Interviewer: The target is rice acyl-CoA-binding domain-containing protein 1: MGLQEDFEQYAEKAKTLPESTSNENKLILYGLYKQATVGDVNTARPGIFAQRDRAKWDAWKAVEGKSKEEAMSDYITKVKQLLEEAAAAAS

The starting binder is a nanobody: QVQLVESGGGLVQAGGSLRLSCAVSGRTSFISRMGWFRQAPGKEREFVATITIIGDRTLYADSVKGRFTISRDTAKNMVFLQMNSLKIEDTALYYCAVRDFFAIGSDPYSAKGYYWGQGTQVTVSS

Predicted starting complex, target first:
Amino acid sequence: MGLQEDFEQYAEKAKTLPESTSNENKLILYGLYKQATVGDVNTARPGIFAQRDRAKWDAWKAVEGKSKEEAMSDYITKVKQLLEEAAAAAS
Amino acid sequence: QVQLVESGGGLVQAGGSLRLSCAVSGRTSFISRMGWFRQAPGKEREFVATITIIGDRTLYADSVKGRFTISRDTAKNMVFLQMNSLKIEDTALYYCAVRDFFAIGSDPYSAKGYYWGQGTQVTVSS
Repeated sequence: MGLQEDFEQYAEKAKTLPESTSNENKLILYGLYKQATVGDVNTARPGIFAQRDRAKWDAWKAVEGKSKEEAMSDYITKVKQLLEEAAAAAS
Repeated sequence: QVQLVESGGGLVQAGGSLRLSCAVSGRTSFISRMGWFRQAPGKEREFVATITIIGDRTLYADSVKGRFTISRDTAKNMVFLQMNSLKIEDTALYYCAVRDFFAIGSDPYSAKGYYWGQGTQVTVSS
């Protein structure tokens, strides 16, 4: 099973993370996801009236320069970590 | 910011073993990997081993494969390096290191993107 397949699997599993998952962690996942699927940020920063979109763009910009492969690996690691934390909290 | 506290270094005869420990504290939610690098006098800091924050993937320098084992206690934010069959060329200052999810432009073998402890000395004698 390859890195791309694992990435897609964990992107699907990430949808099961609880609503209590912090905004900080959601933004980390978003930035890594965009870097893994698109590469370096390629849009202008959203305007000041689009605060949610700016936070997401800033999270993507924060990982600019990271290879797509490392972004996939880091994304998988973060989803696994959050899933383990969620499972521990449920027990 | 994170704090890194290494321990376990010392003087050991060739063929012997040592176990290095590193306690990581502070803002740890951004950490993606933990690891060990080393620096011998007059040489560049070199990669030894790294492990993902969840403990499921490890990487080793070719020079230490089969002799050194990296591991971690995820509940306690600790990382360990078990060093067996030590050789004189393993003499170096060993640095605990952490890499965050924001590290840029490098793979986990690279010293770029790691934060460092102060190091613990390992000296291997004949």

What is the site like?

Designer: It is mostly helical, with acidic, basic and greasy side chains and a loop from Glu64 to Lys66. Both chains are numbered sequentially, without an antibody scheme. All structures and binding verdicts here are computed, and none has been checked by experiment.

Interviewer: Each mutant is built on and compared with the best design so far, the incumbent. What about F30Y, in CDR1?

Designer: The model cannot place the starting binder reliably, so Phe30, like its other residues, has no known partner. The mutation is predicted to be harmless, but the pose stays uncertain and the incumbent stands.

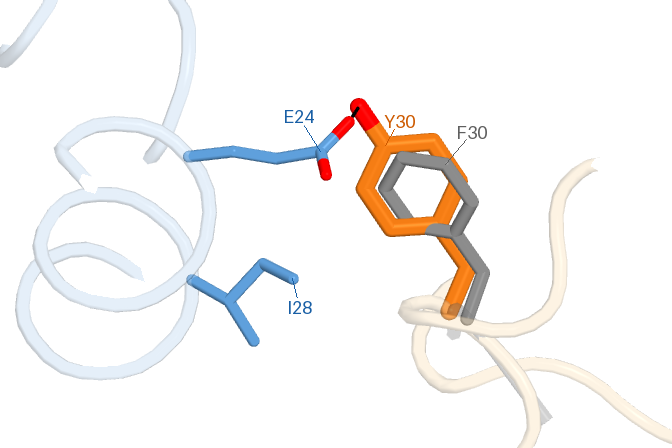
F30Y near target Glu24 and Ile28, with the old side chain gray, the new one orange and target residues blue. Dashes in these pictures mark polar contacts in a single prediction; the description keeps to bonds found in a majority of the models.

Interviewer: And F102N, in CDR3?

Designer: Phe102 has no assigned contacts. Predicted binding is about the same, so the mutation is not kept. The smaller, polar asparagine only grazes target Ala62 and Val63.

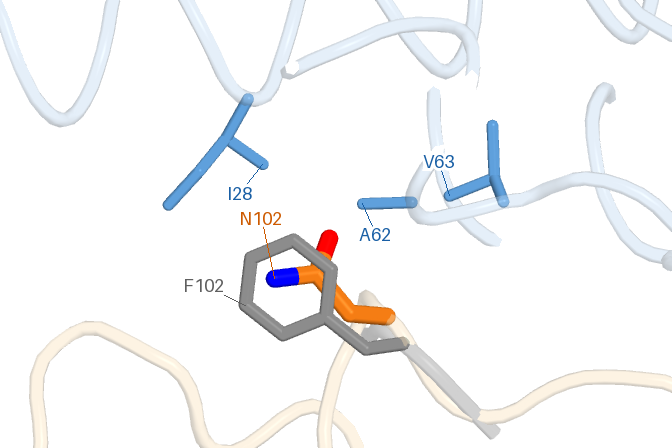
F102N with target Ile28, Ala62 and Val63.

Interviewer: What if I31L, in CDR1, comes with F102G?

Designer: Neither original residue has a clear partner. This mutant is less likely to bind, by the model. It has no settled pose, and the two effects cannot be separated.

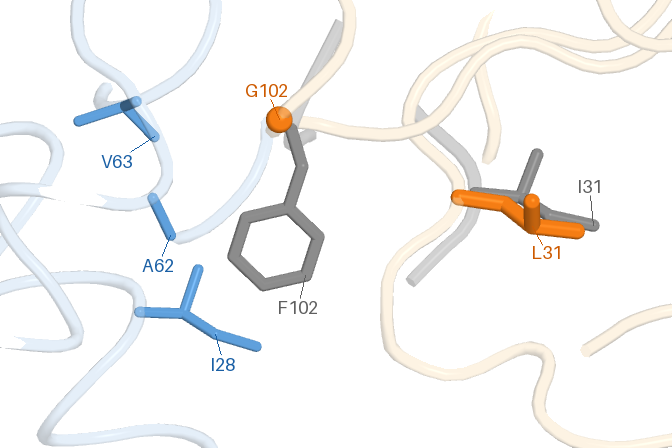
F102G and I31L with target Ile28, Ala62 and Val63.

Interviewer: How does R99F fare in CDR3?

Designer: Arg99's contacts are unknown here. Replacing it is predicted to be harmful. A positive charge is lost, but no reliable pose shows whether that is the cause.

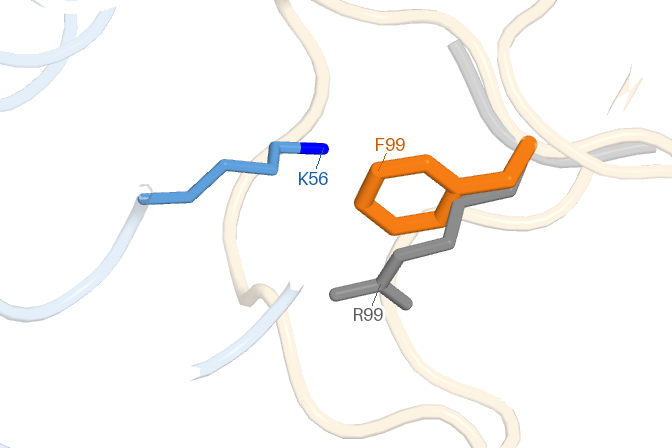
R99F near target Lys56, with the old binder laid onto the new pose.

Interviewer: And D56G in CDR2 with I104A in CDR3?

Designer: Asp56 and Ile104 have no established contacts yet. The pair is predicted to be harmful. The binder remains unplaced, and either mutation could be responsible.

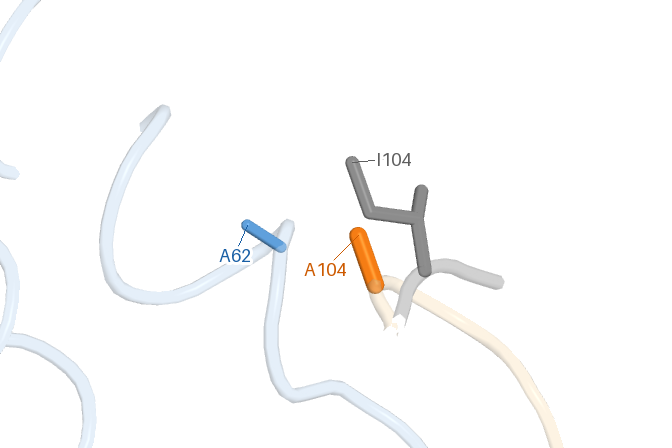
I104A near target Ala62, with the old binder overlaid on the new pose.

Interviewer: What about S29H in CDR1 with F101I in CDR3?

Designer: With no dependable contacts for Ser29 or Phe101 beforehand, the mutant is less likely to bind, by the model. No firm pose emerges to implicate either mutation.

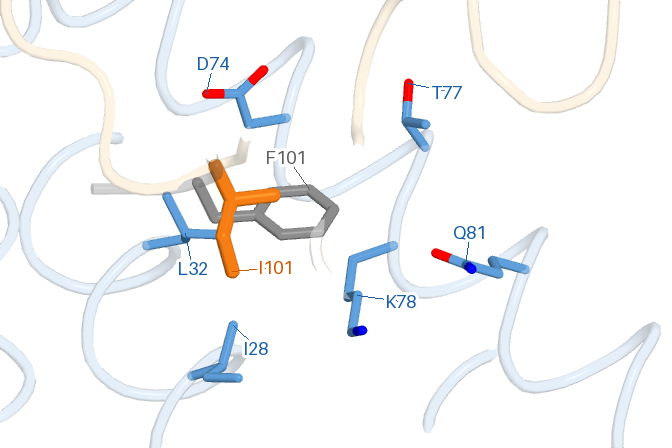
F101I with target Asp74, Thr77, Lys78 and Gln81.

Interviewer: Suppose CDR2 takes T52I and I53F.

Designer: What Thr52 and Ile53 touch is unclear. Together the mutations are predicted to be harmful. Both add greasy bulk, but the uncertain pose explains nothing.

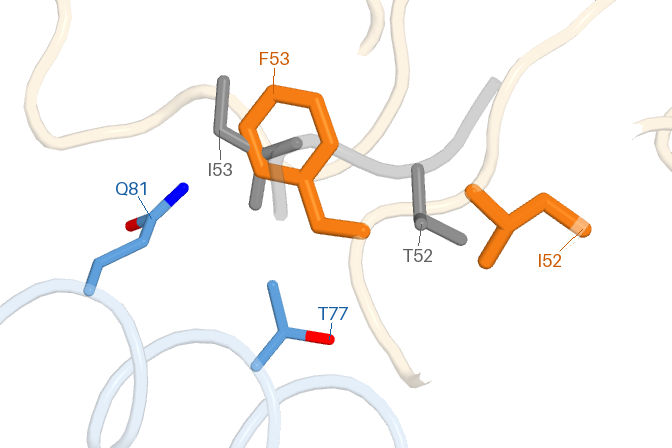
T52I and I53F near target Thr77 and Gln81, with the old binder overlaid.

Interviewer: What does A103L do in CDR3?

Designer: Ala103 has no known partner, and the mutant is less likely to bind, by the model. Leucine may be too large, though no trustworthy pose confirms it.

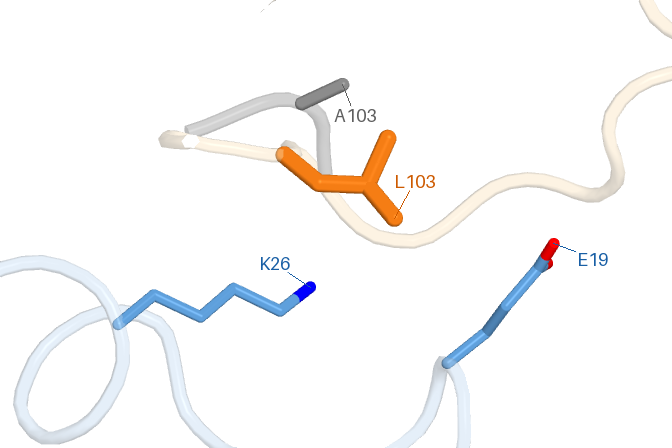
A103L near target Glu19 and Lys26, with the old binder overlaid.

Interviewer: And F101D?

Designer: Phe101 is still unplaced. Aspartate here is predicted to be harmful. The pose stays unresolved, but this mutation is tested alone, so the ring may matter or the charge may be unwelcome.

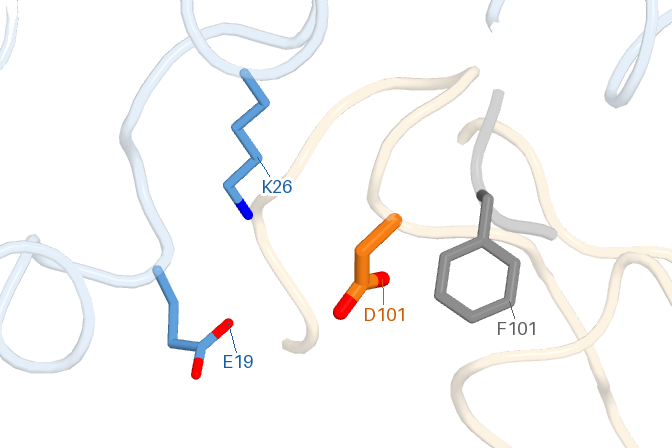
F101D near target Glu19 and Lys26, with the old binder overlaid.

Interviewer: How about S32I, in CDR1?

Designer: Ser32 has no defined contact. The mutant is less likely to bind, by the model, and offers no reliable contacts to say why.

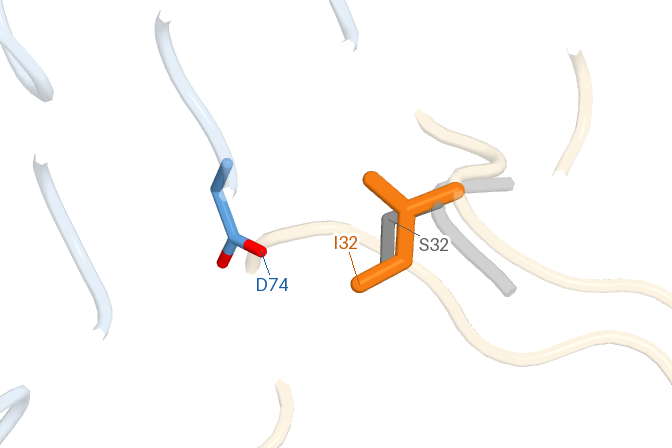
S32I near target Asp74.

Interviewer: Back at position 30, what of F30Q?

Designer: Phe30 still has no assigned partner. The swap is predicted to be harmless and is not adopted. Glutamine brushes target Glu24 and Ile28, and a ring seems dispensable at this stage.

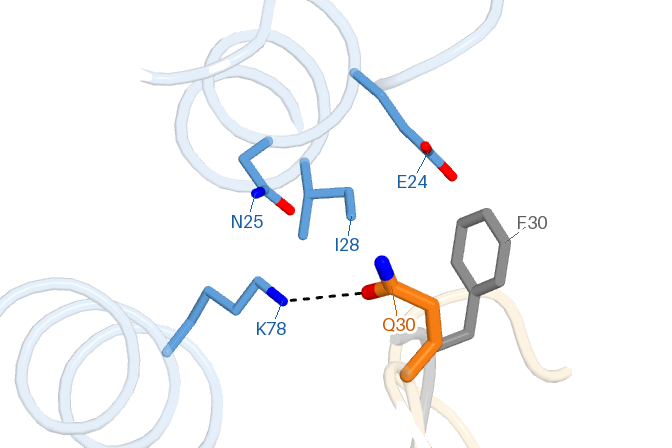
F30Q with target Glu24, Asn25, Ile28 and Lys78.

Interviewer: And I53T?

Designer: Ile53's contacts remain unknown. The smaller, more polar threonine is predicted to be harmful, for reasons the unsettled pose cannot reveal.

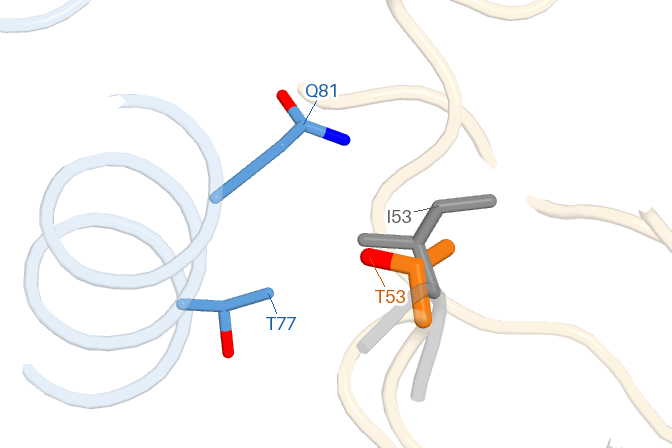
I53T with target Thr77 and Gln81.

Interviewer: What happens with S106G, in CDR3?

Designer: Ser106 has no reliable contacts either. This mutant is more likely to bind, by the model, and becomes the incumbent. The binder now has a credible pose, although Gly106 only skims target Glu70. Glycine permits backbone angles that other residues resist, so it may let CDR3 settle against the target.

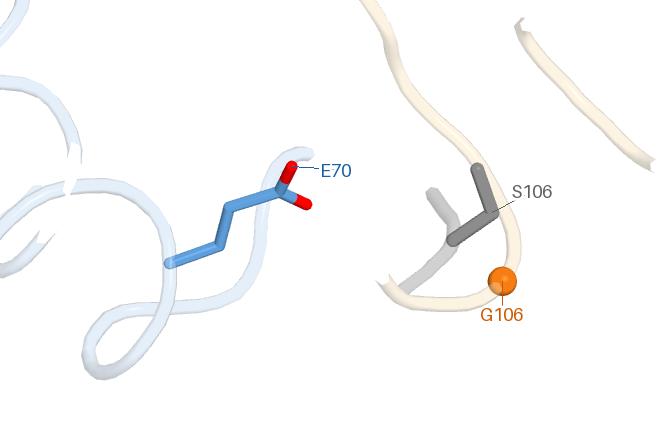
S106G beside target Glu70.

Interviewer: With Gly106 in place, what about I104V?

Designer: Ile104 rests against target Val63 and Gly65. Shortening it is predicted to be helpful, and valine is carried forward. It keeps those contacts and adds target Lys66, perhaps because a smaller side chain lets the two loops approach more closely.

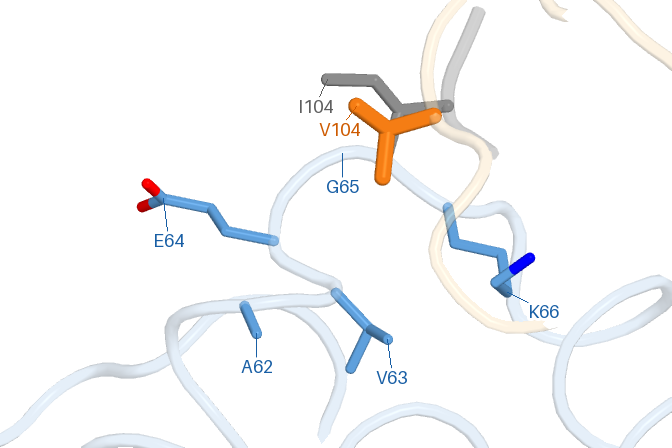
I104V with target residues Ala62 through Lys66.

Interviewer: And P108Y, further along CDR3?

Designer: Pro108 lies against target Glu70. The mutant is more likely to bind, by the model, and takes over as incumbent. Tyrosine retains that packing and hydrogen-bonds to target Ser73. Proline has no polar side-chain group, so the added bond plausibly explains the gain.

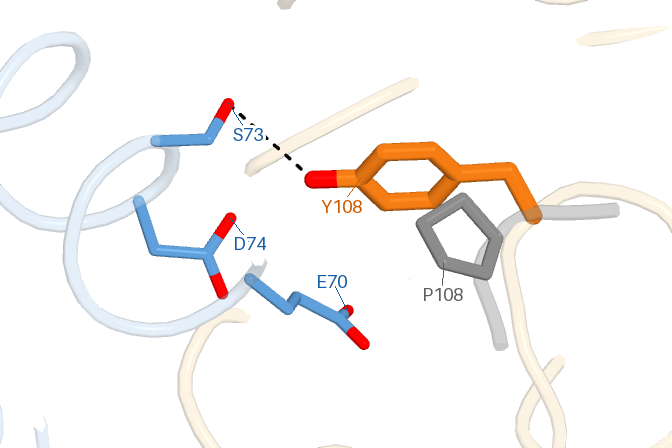
P108Y with target Glu70, Ser73 and Asp74.

Interviewer: What if G106S and Y108P restore both original residues?

Designer: Gly106 grazes target Glu70, while Tyr108 packs against it and bonds to target Ser73. The double reversal is predicted to be very harmful, so the incumbent stays. Ser106 only brushes target Ser67 and Glu70, and Pro108 has no stable contact. Binder Arg57 also loses its hydrogen bond to the Ser73 backbone, and binder Val104 loses target Lys66. The two positions seem to support the wider interface, though their shares of the loss are unknown.

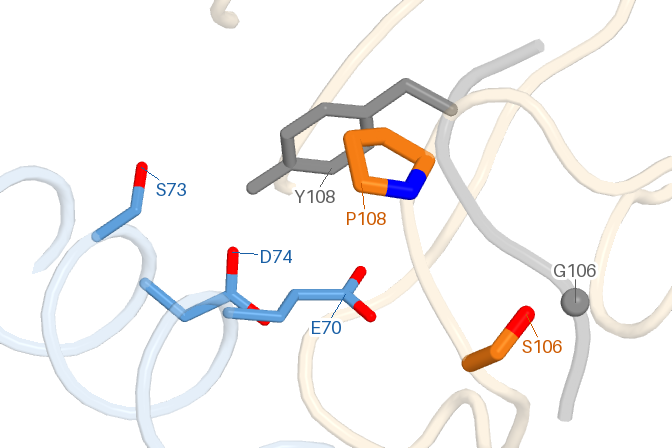
G106S and Y108P with target Glu70, Ser73 and Asp74.

Interviewer: How does F101Y fare?

Designer: Phe101 packs against target Asp74, Thr77 and Lys78, and its backbone hydrogen-bonds to target Lys66. Tyrosine is predicted to be helpful and joins the incumbent. It preserves all of that and adds a hydrogen bond to target Gln81. Keeping the ring while adding a polar tip likely suits this surface, whereas the earlier aspartate discards the ring.

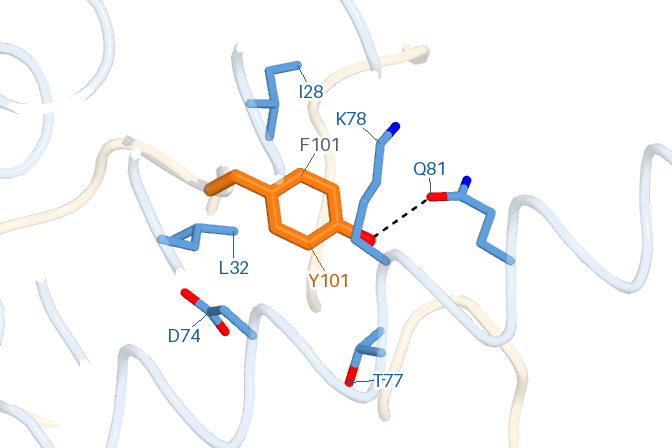
F101Y with target Asp74, Thr77, Lys78 and Gln81.

Interviewer: What about I54V, in CDR2?

Designer: Ile54 sits against target Lys80 and Gln81. The mutation is predicted to be harmless, with no clear gain, so the incumbent is unchanged. Valine also meets target Thr77 and Glu84, but touching more residues need not mean fitting better.

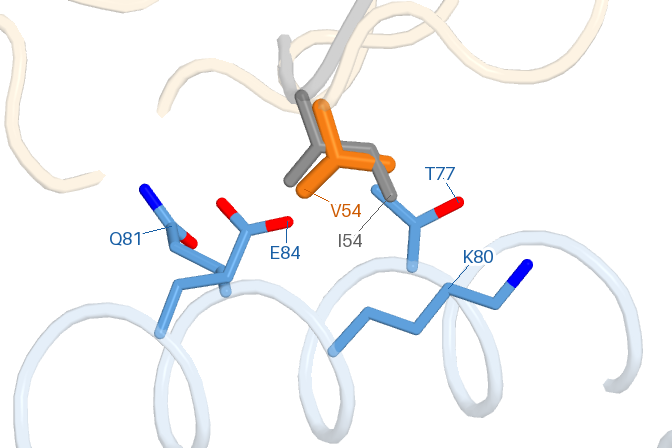
I54V with target Thr77, Lys80, Gln81 and Glu84.

Interviewer: And I54V together with V104A?

Designer: Ile54 again starts on target Lys80 and Gln81, and Val104 on target Val63, Gly65 and Lys66. This mutant is more likely to bind, by the model, and both mutations are kept. Val54 contacts target Thr77, Lys80 and Gln81, Ala104 retains only Gly65, and binder Asp56 now packs against Lys80.

Since I54V alone changes little, the gain probably comes from V104A or the combination. Less bulk at 104 may let the binder reseat. The earlier harmful mutant with Ala104 also carries D56G and lacks Gly106, so it is not a clean test of alanine.

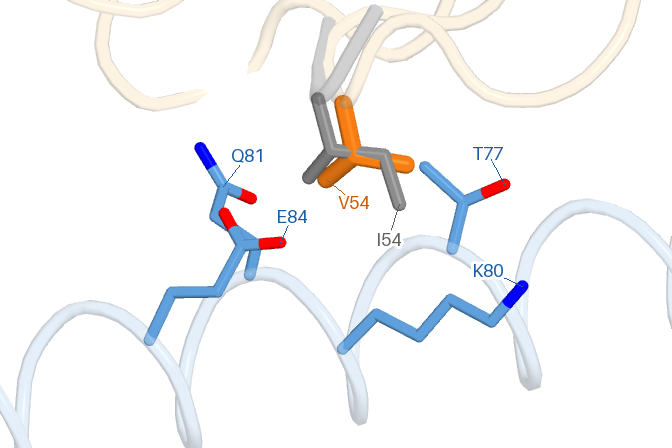
I54V with target Thr77, Lys80, Gln81 and Glu84.

Interviewer: Which design comes out best overall?

Designer: That one, carrying I54V, F101Y, I104A, S106G and P108Y. It is far more likely to bind than the start, by the model, and its predicted interface is confident. Its sequence is: QVQLVESGGGLVQAGGSLRLSCAVSGRTSFISRMGWFRQAPGKEREFVATITIVGDRTLYADSVKGRFTISRDTAKNMVFLQMNSLKIEDTALYYCAVRDYFAAGGDYYSAKGYYWGQGTQVTVSS

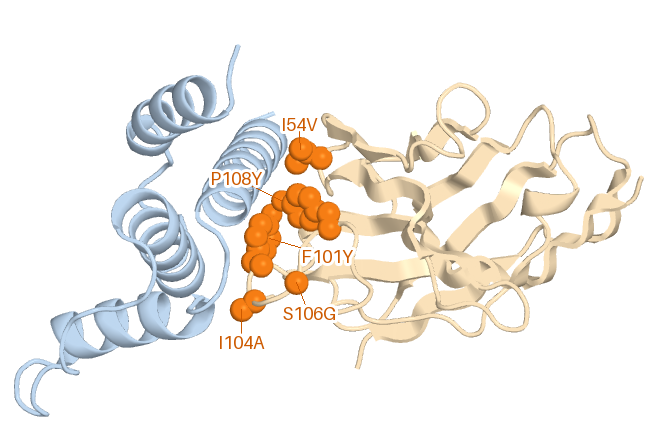
The final complex, with the target pale blue, the binder pale orange and side chains that differ from the start as orange spheres.

Interviewer: So what does this target want from a binder?

Designer: The predictions favor an interface carried mainly by CDR3. Tyrosines at binder positions 101 and 108 combine packing with hydrogen bonds, to target Gln81 and Ser73 respectively. Glycine suits 106, and a small side chain suits 104, beside the target loop where the backbones of binder Tyr101 and Ala103 bond to Lys66.

Around these, binder Arg99 forms a salt bridge with target Glu70, and binder Asp56 forms one with target Lys80. Binder Arg57 hydrogen-bonds to target Ser73 and Thr77, despite lying near the like-charged Lys80. Binder Val54 supplies modest greasy packing. Binder Phe30 and Phe102 flank target Ile28, although their rings' importance is unproven, since early replacements are tolerated.

Above all, the predictions argue against restoring Ser106 and Pro108 together. More tentatively, because the evidence comes from uncertain poses, they disfavor phenylalanine at 99, aspartate at 101, leucine at 103, isoleucine at 32 and threonine at 53.